# Editing a minibinder against a response regulator

The target is a response regulator from a Deltaproteobacteria bacterium.

Target sequence: MASASAGILCALTRSMSNTAKKILIADSNETSRQSLRAFINGLGHEVFEAATGPEVIDRASSIHPDLIMMDLILPGMNGDEATARLKRNMSTRNIPVVINTGWTTACNVEERADRALNAGAAEILYRPFYFPMLRDVLRSYLLA

Starting binder sequence: MYVLLAINEKGELGIIVKKDEESAEKRLSELKDNNNTFVFPIDEDEIISKEVILKLMKEAIEKLKKSPDPNAKKYAKAIEDFLKSNPEFSKLLQ

Structure prediction before any mutation:
């Protein structure tokens, strides 16, 4: 019979840490989303996913996440435009947006990163990165 | 705009861009092992390109060569390894 005291201790330890937050991650690459999901779940937060720009807009409105991590290059609507739309909508404008992108030359990524920041993205996090840095970045948005 | 070139004690590299000085300095204070993190101001009219990042990385390496930090060579090597291992930057070195 499983020990009730072990289950209670686990619950007390979790309650002494931060409350679970909701994070929406948007990347068209399933492997990338799975990696981020695993890491963020390991920090004790709930992950929701989007694979396209329009899906980011819809899910931001329905889920009301505490943070959006979004690639610049997304089918249907790229991350710079999605950021602009999120920031113009009163129901989503207060959700911090972190752009997570690589160094490809395709799709004017450099200009899009600039536009995303000007539209109100909180920062650009370039790939590759190391997970302790991602933990520190996430903590700054989720503990405040 | 501001570029943070972060290097942790293991020699792992990360690149963050913030819009203004206040937010960049706040991010710097929030990163663990931030003594190895460089913060570079970028002219507000300049797009942050791979060429700009390469220039900043070379500047960071030069500063590390002059540093008395016993780990400075490890940090410079981390930047060099990043440049060699990333195709988008290794092409620019040619």

All structures and binding effects here, however plausible, are computed rather than measured.

## M1L, K18I, K32H and E88I

Are these edits likely to make the binder stickier toward the target?

Prediction: No, likely unchanged, so the starting design remains the incumbent, the best so far.

In the binder's second strand, I18 still packs against target E123 but gives up lysine's salt bridge and hydrogen bonds, while L1 only grazes target L117. In the first helix, H32 escapes the like charges of target R135 and R139 and adds a hydrogen bond to D136. Binder I88 extends its packing to target T105. Gains and losses may cancel.

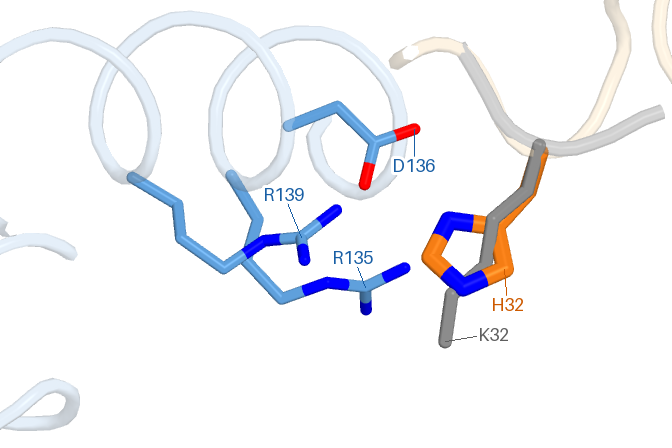
K32H beside target R135, D136 and R139, with the old side chain gray, the new one orange and target residues blue. Throughout, dashed lines are the polar contacts of just the one model drawn; the discussion ignores those that don't recur across predictions.

## I16V, K19Y, R27H and I48R

Is this variant predicted to strengthen or weaken binding?

Prediction: It weakens binding greatly.

No reliable bound arrangement emerges, so new contacts cannot explain the loss. In the incumbent, strand residue I16 packs against target E123 and M133, and helix residue R27 forms a salt bridge with E123. Loop residues K19 and I48 only skim the target.

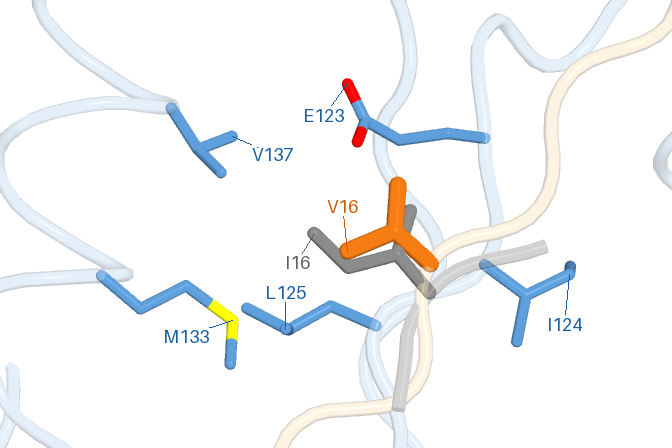
I16V, with the variant laid onto the earlier pose, near target E123, I124, L125, M133 and V137.

## I15L, L31A and F82L

Does this variant show enhanced affinity over the incumbent?

Prediction: No, sharply diminished.

Binder L15 preserves the strand's backbone hydrogen bonding to target Y126 and its packing against W103 and Y126. The smaller helix residues lose touch: A31 with target M133 and D136, and L82 with P128. Lost packing may contribute, though no edit is isolated.

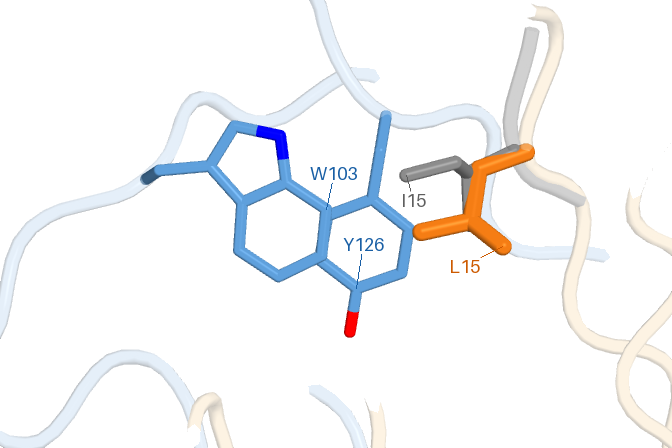
I15L beside target W103 and Y126.

## K19Y, I47N, K50I and E88L

Are these edits expected to be affinity-enhancing or affinity-reducing?

Prediction: Expected to be neither.

The binder's loop residue Y19 settles against target L117 and N118, which lysine only grazed. However, N47 stops packing against target E110, and I50, in the second helix, loses the E110 salt bridge and W103 packing. Binder L88 keeps glutamate's partners. The extra aromatic contact may offset the losses.

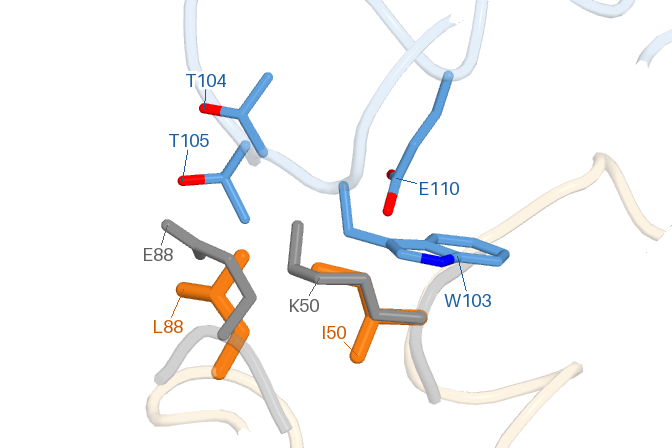
K50I and E88L near target W103, T104, T105 and E110.

## V17I, K18R, L31F and F82V

Are these edits likely to make the binder stickier?

Prediction: No, likely less sticky.

On the binder's second strand, I17 keeps valine's contacts, and R18 keeps the salt bridge to target E123 but loses the hydrogen bond to A122's backbone. Binder F31 packs more fully against target M133 and D136, while V82 loses P128. This again suggests that position 82 needs phenylalanine's reach.

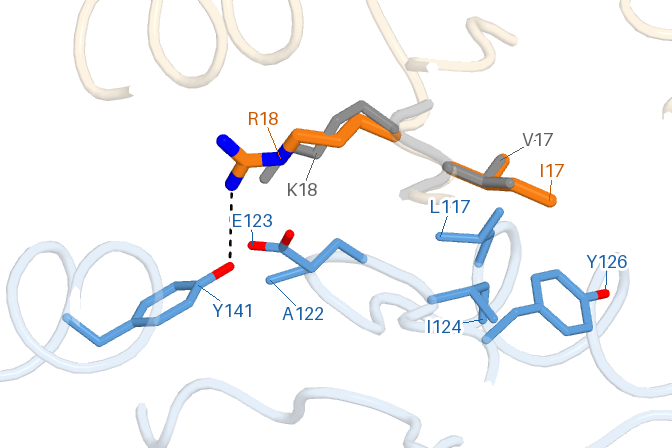
V17I and K18R among target L117, A122, E123, I124, Y126 and Y141.

## L13V, N35Y and S49T

Is this variant predicted to strengthen or weaken binding?

Prediction: It strengthens binding and becomes the incumbent, carrying all three edits forward.

The binder's loop residue N35 had no lasting contact. Tyrosine, with its long ring and hydroxyl, packs against target M133 and hydrogen-bonds to D136 and the M133 backbone. In another loop, T49 adds a methyl group and packs against target E110. Strand residue V13 stays marginal. The new loop contacts plausibly help, but their shares are unknown.

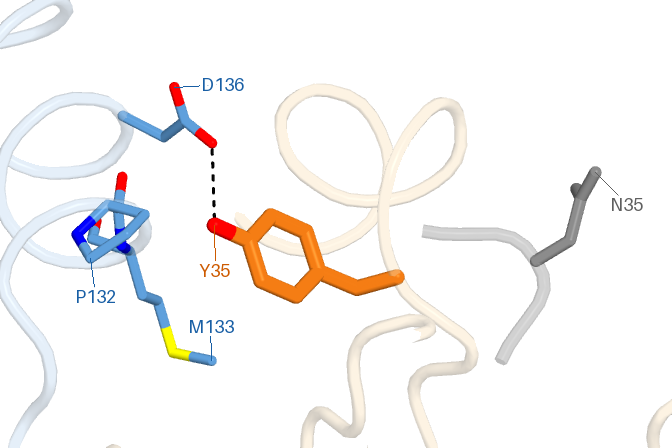
N35Y, with the old binder laid onto the new pose, near target P132, M133 and D136.

## I15M, R27F and F82M

Does this variant show enhanced affinity over the incumbent?

Prediction: No, greatly diminished.

Binder M15 retains isoleucine's contacts. F27 packs against target M133, D136 and V137, but loses arginine's salt bridge to E123 and hydrogen bond to S140. Flexible M82 fails to hold target P128. The drop resembles the earlier one involving positions 15 and 82, without separating their effects.

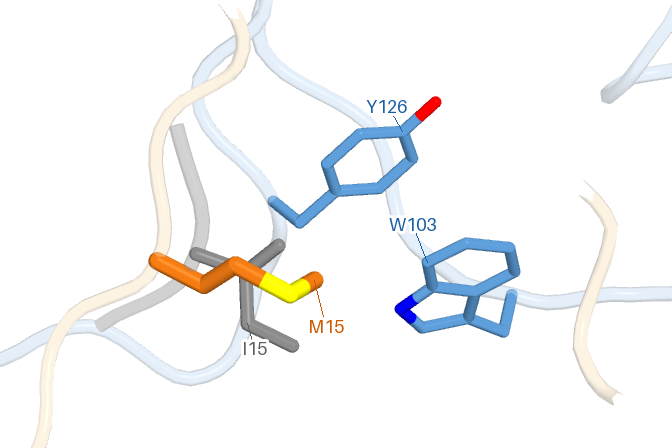
I15M beside target W103 and Y126.

## A6E, E30K, I48V and F89I

Are these edits expected to be affinity-enhancing or affinity-reducing?

Prediction: Expected to be strongly reducing.

In the binder's first strand, A6 packs against target M133, whereas E6 hardly meets it. A charge may suit this nonpolar spot poorly. Helix residue K30 gains contact with target S140, V48 stays peripheral, and I89 still packs against W103. The unedited binder R27 also loses its hold on target E123 and V137.

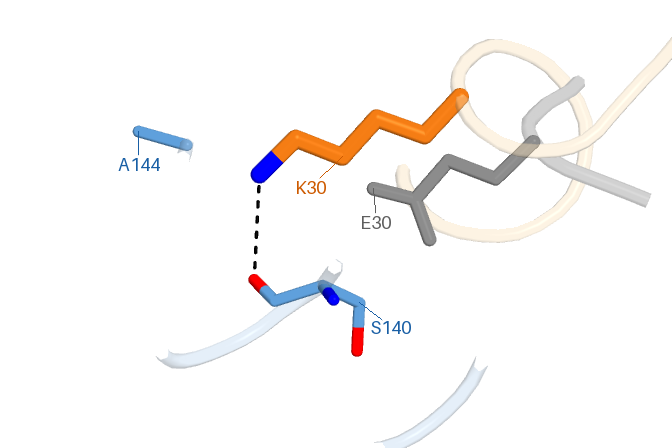
E30K near target S140 and A144.

## R27M, I47L, K50P and F89Y

Are these edits likely to make the binder stickier?

Prediction: No, likely unchanged.

Binder M27 keeps its packing against target V137 but loses arginine's polar bonds, and P50 keeps W103 but lets go of E110. In return, L47 adds target E111 to its partners, and Y89, in the fourth helix, adds a hydrogen bond to W103. These trades may balance.

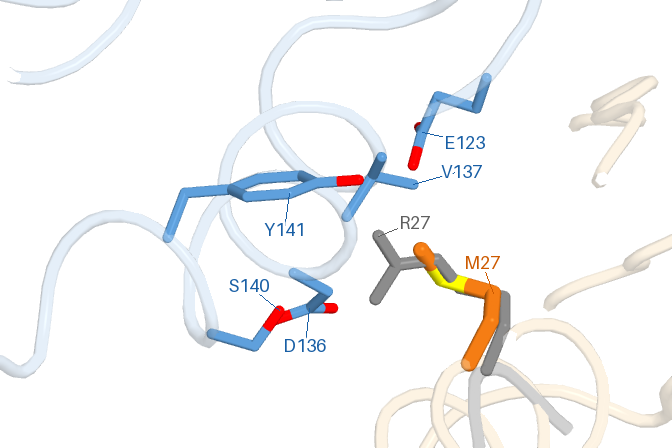
R27M near target E123, D136, V137, S140 and Y141.

## E30K, E44Q and F89H

Is this variant predicted to strengthen or weaken binding?

Prediction: Neither; binding stays about the same.

Binder K30 now rests against target R139, loop residue Q44 stays clear of the target, and H89 keeps a ring against W103. Since E30K is tolerated here, it seems unlikely to explain the large loss alongside A6E by itself.

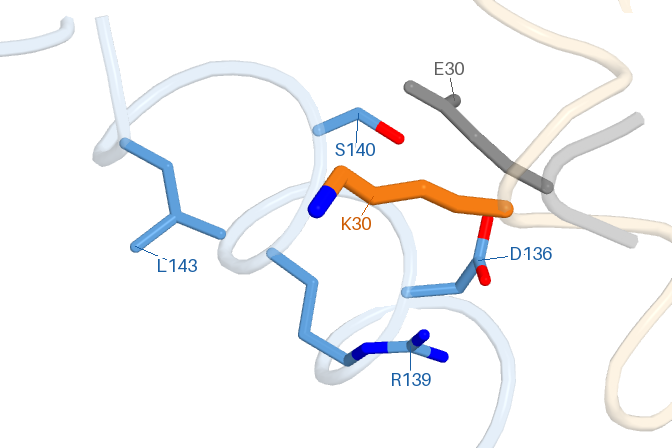
E30K near target D136, R139, S140 and L143.

## I15S, K18E, K50M and E88D

Does this variant show enhanced affinity over the incumbent?

Prediction: No, severely diminished.

Small, polar S15 keeps the binder's backbone pairing but stops packing against target W103 and Y126. Binder E18 turns the salt bridge with target E123 into a meeting of like charges. M50 loses the E110 salt bridge, and D88 scarcely reaches W103. Lost packing and repulsion along the strand are plausible causes.

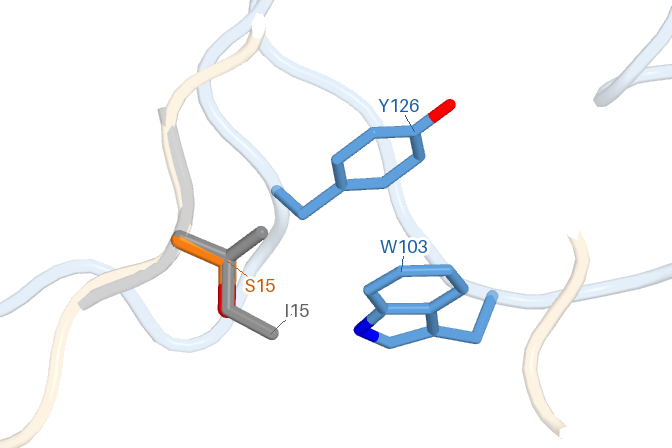
I15S beside target W103 and Y126.

## K19F, I47V and E88D

Are these edits expected to be affinity-enhancing or affinity-reducing?

Prediction: Expected to be neither.

Binder F19 packs against target L117 and N118, as tyrosine did, again without a net gain. V47 trades target D114 for E111, and D88 stays against W103. These positions appear to accept varied side chains.

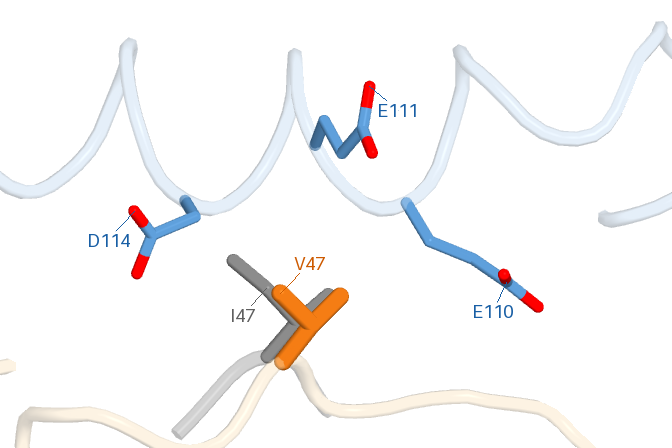
I47V near target E110, E111 and D114.

## M1K, Y35V and T49S

Are these edits likely to make the binder stickier?

Prediction: No, likely unchanged.

At the start of the binder's first strand, K1 keeps methionine's packing against target L117 and adds a salt bridge to D114. Meanwhile, V35 loses tyrosine's contacts, and S49 only brushes target W103 and E110. The new charge pair may compensate for the loosened loops.

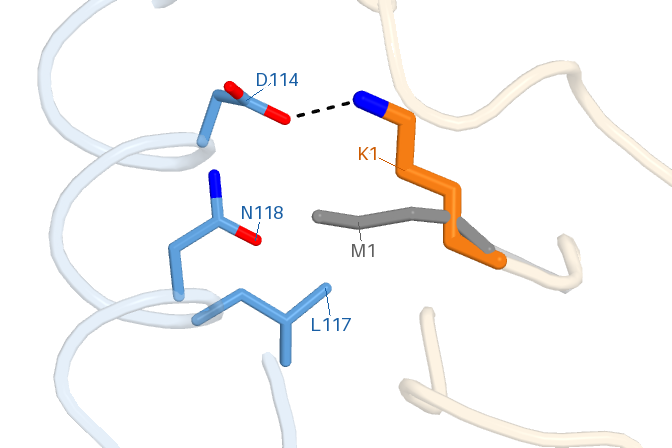
M1K near target D114, L117 and N118.

## R27V, Y35F and K50I

Is this variant predicted to strengthen or weaken binding?

Prediction: Neither; binding stays about the same.

Binder V27 packs against target V137 and S140, F35 against P132 and M133, and I50 against W103 and T104. The salt bridges from positions 27 and 50 disappear, as do the tyrosine's hydrogen bonds. Nonpolar packing seems able to stand in for them.

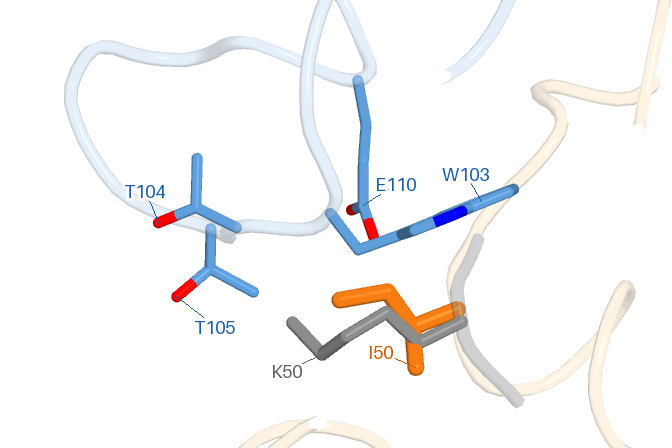
K50I near target W103, T104, T105 and E110.

## M1K, I47L, K50P and F89Y

Does this variant show enhanced affinity over the incumbent?

Prediction: Yes, enhanced. It becomes the incumbent, and all four edits carry forward.

Binder K1 forms a salt bridge with target D114, and L47 packs along E110, E111 and D114. P50 gives up E110 but stays against W103, to which Y89 adds a hydrogen bond. The last three edits brought no predicted gain alongside R27M, so adding K1, keeping R27 or both probably tip the balance.

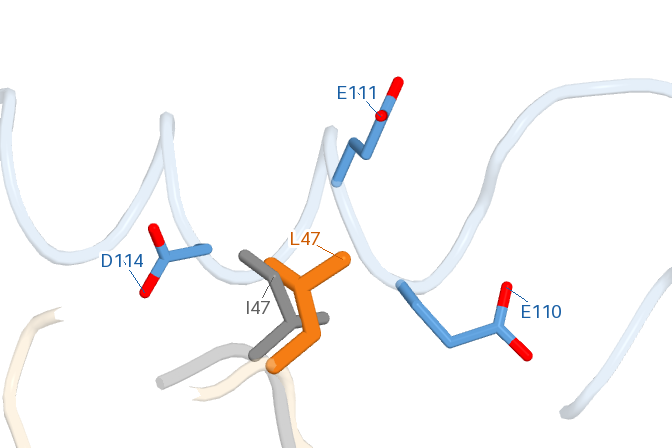
I47L near target E110, E111 and D114.

## R27M, Y35F, E44G and E88P

Are these edits expected to be affinity-enhancing or affinity-reducing?

Prediction: Expected to be neither, so the incumbent stays.

Binder M27 loses the salt bridge to target E123 but still packs against V137. F35 loses the hydrogen bond to target D136 but packs against P132 and M133. G44 remains peripheral, and P88 keeps target W103. Retained packing may again cushion the loss of polar bonds.

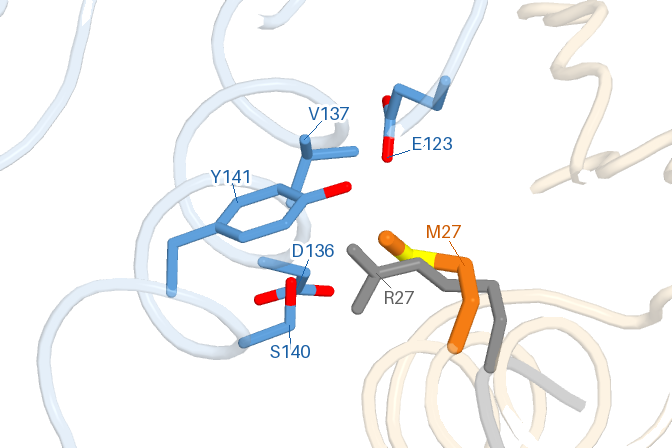
R27M near target E123, D136, V137, S140 and Y141.

## The final design

The best design overall carries M1K, L13V, N35Y, I47L, S49T, K50P and F89Y. It is predicted to bind better than the starting design, with a confidently modelled interface.

Final binder sequence: KYVLLAINEKGEVGIIVKKDEESAEKRLSELKDNYNTFVFPIDEDELITPEVILKLMKEAIEKLKKSPDPNAKKYAKAIEDFLKSNPEYSKLLQ

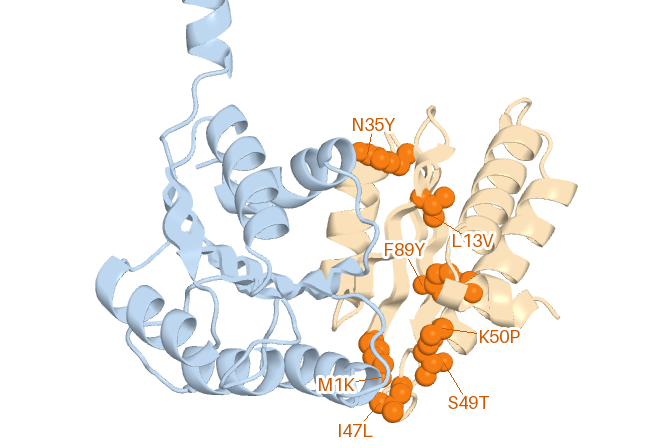
The whole final complex, with the target pale blue, the binder pale orange and side chains that differ from the start as orange spheres.

## What this target wants

The predictions favor a binder strand that pairs with target I124 and Y126 through the backbones of V17 and I15, with nonpolar I16 packing between them. They favor keeping binder I15 and F82, the latter against target P128. Every variant replacing either fares worse, though always with other edits present.

Around this core, the predictions favor lysine at binder position 1 for target D114, leucine at 47 and threonine at 49 near E110, and tyrosine at 35 for M133 and D136. Target W103 is best served by nonpolar and aromatic neighbors, here binder P50, I53 and Y89. These choices win as combinations. Binder K18 and R27 complement target E123, although isoleucine at 18 and methionine or valine at 27 are tolerated, and positions 19, 44 and 88 are permissive.

The predictions argue against glutamate at binder position 18, facing target E123, or at 6, beside M133. Rings at position 27 also appear only in variants with much poorer predicted binding.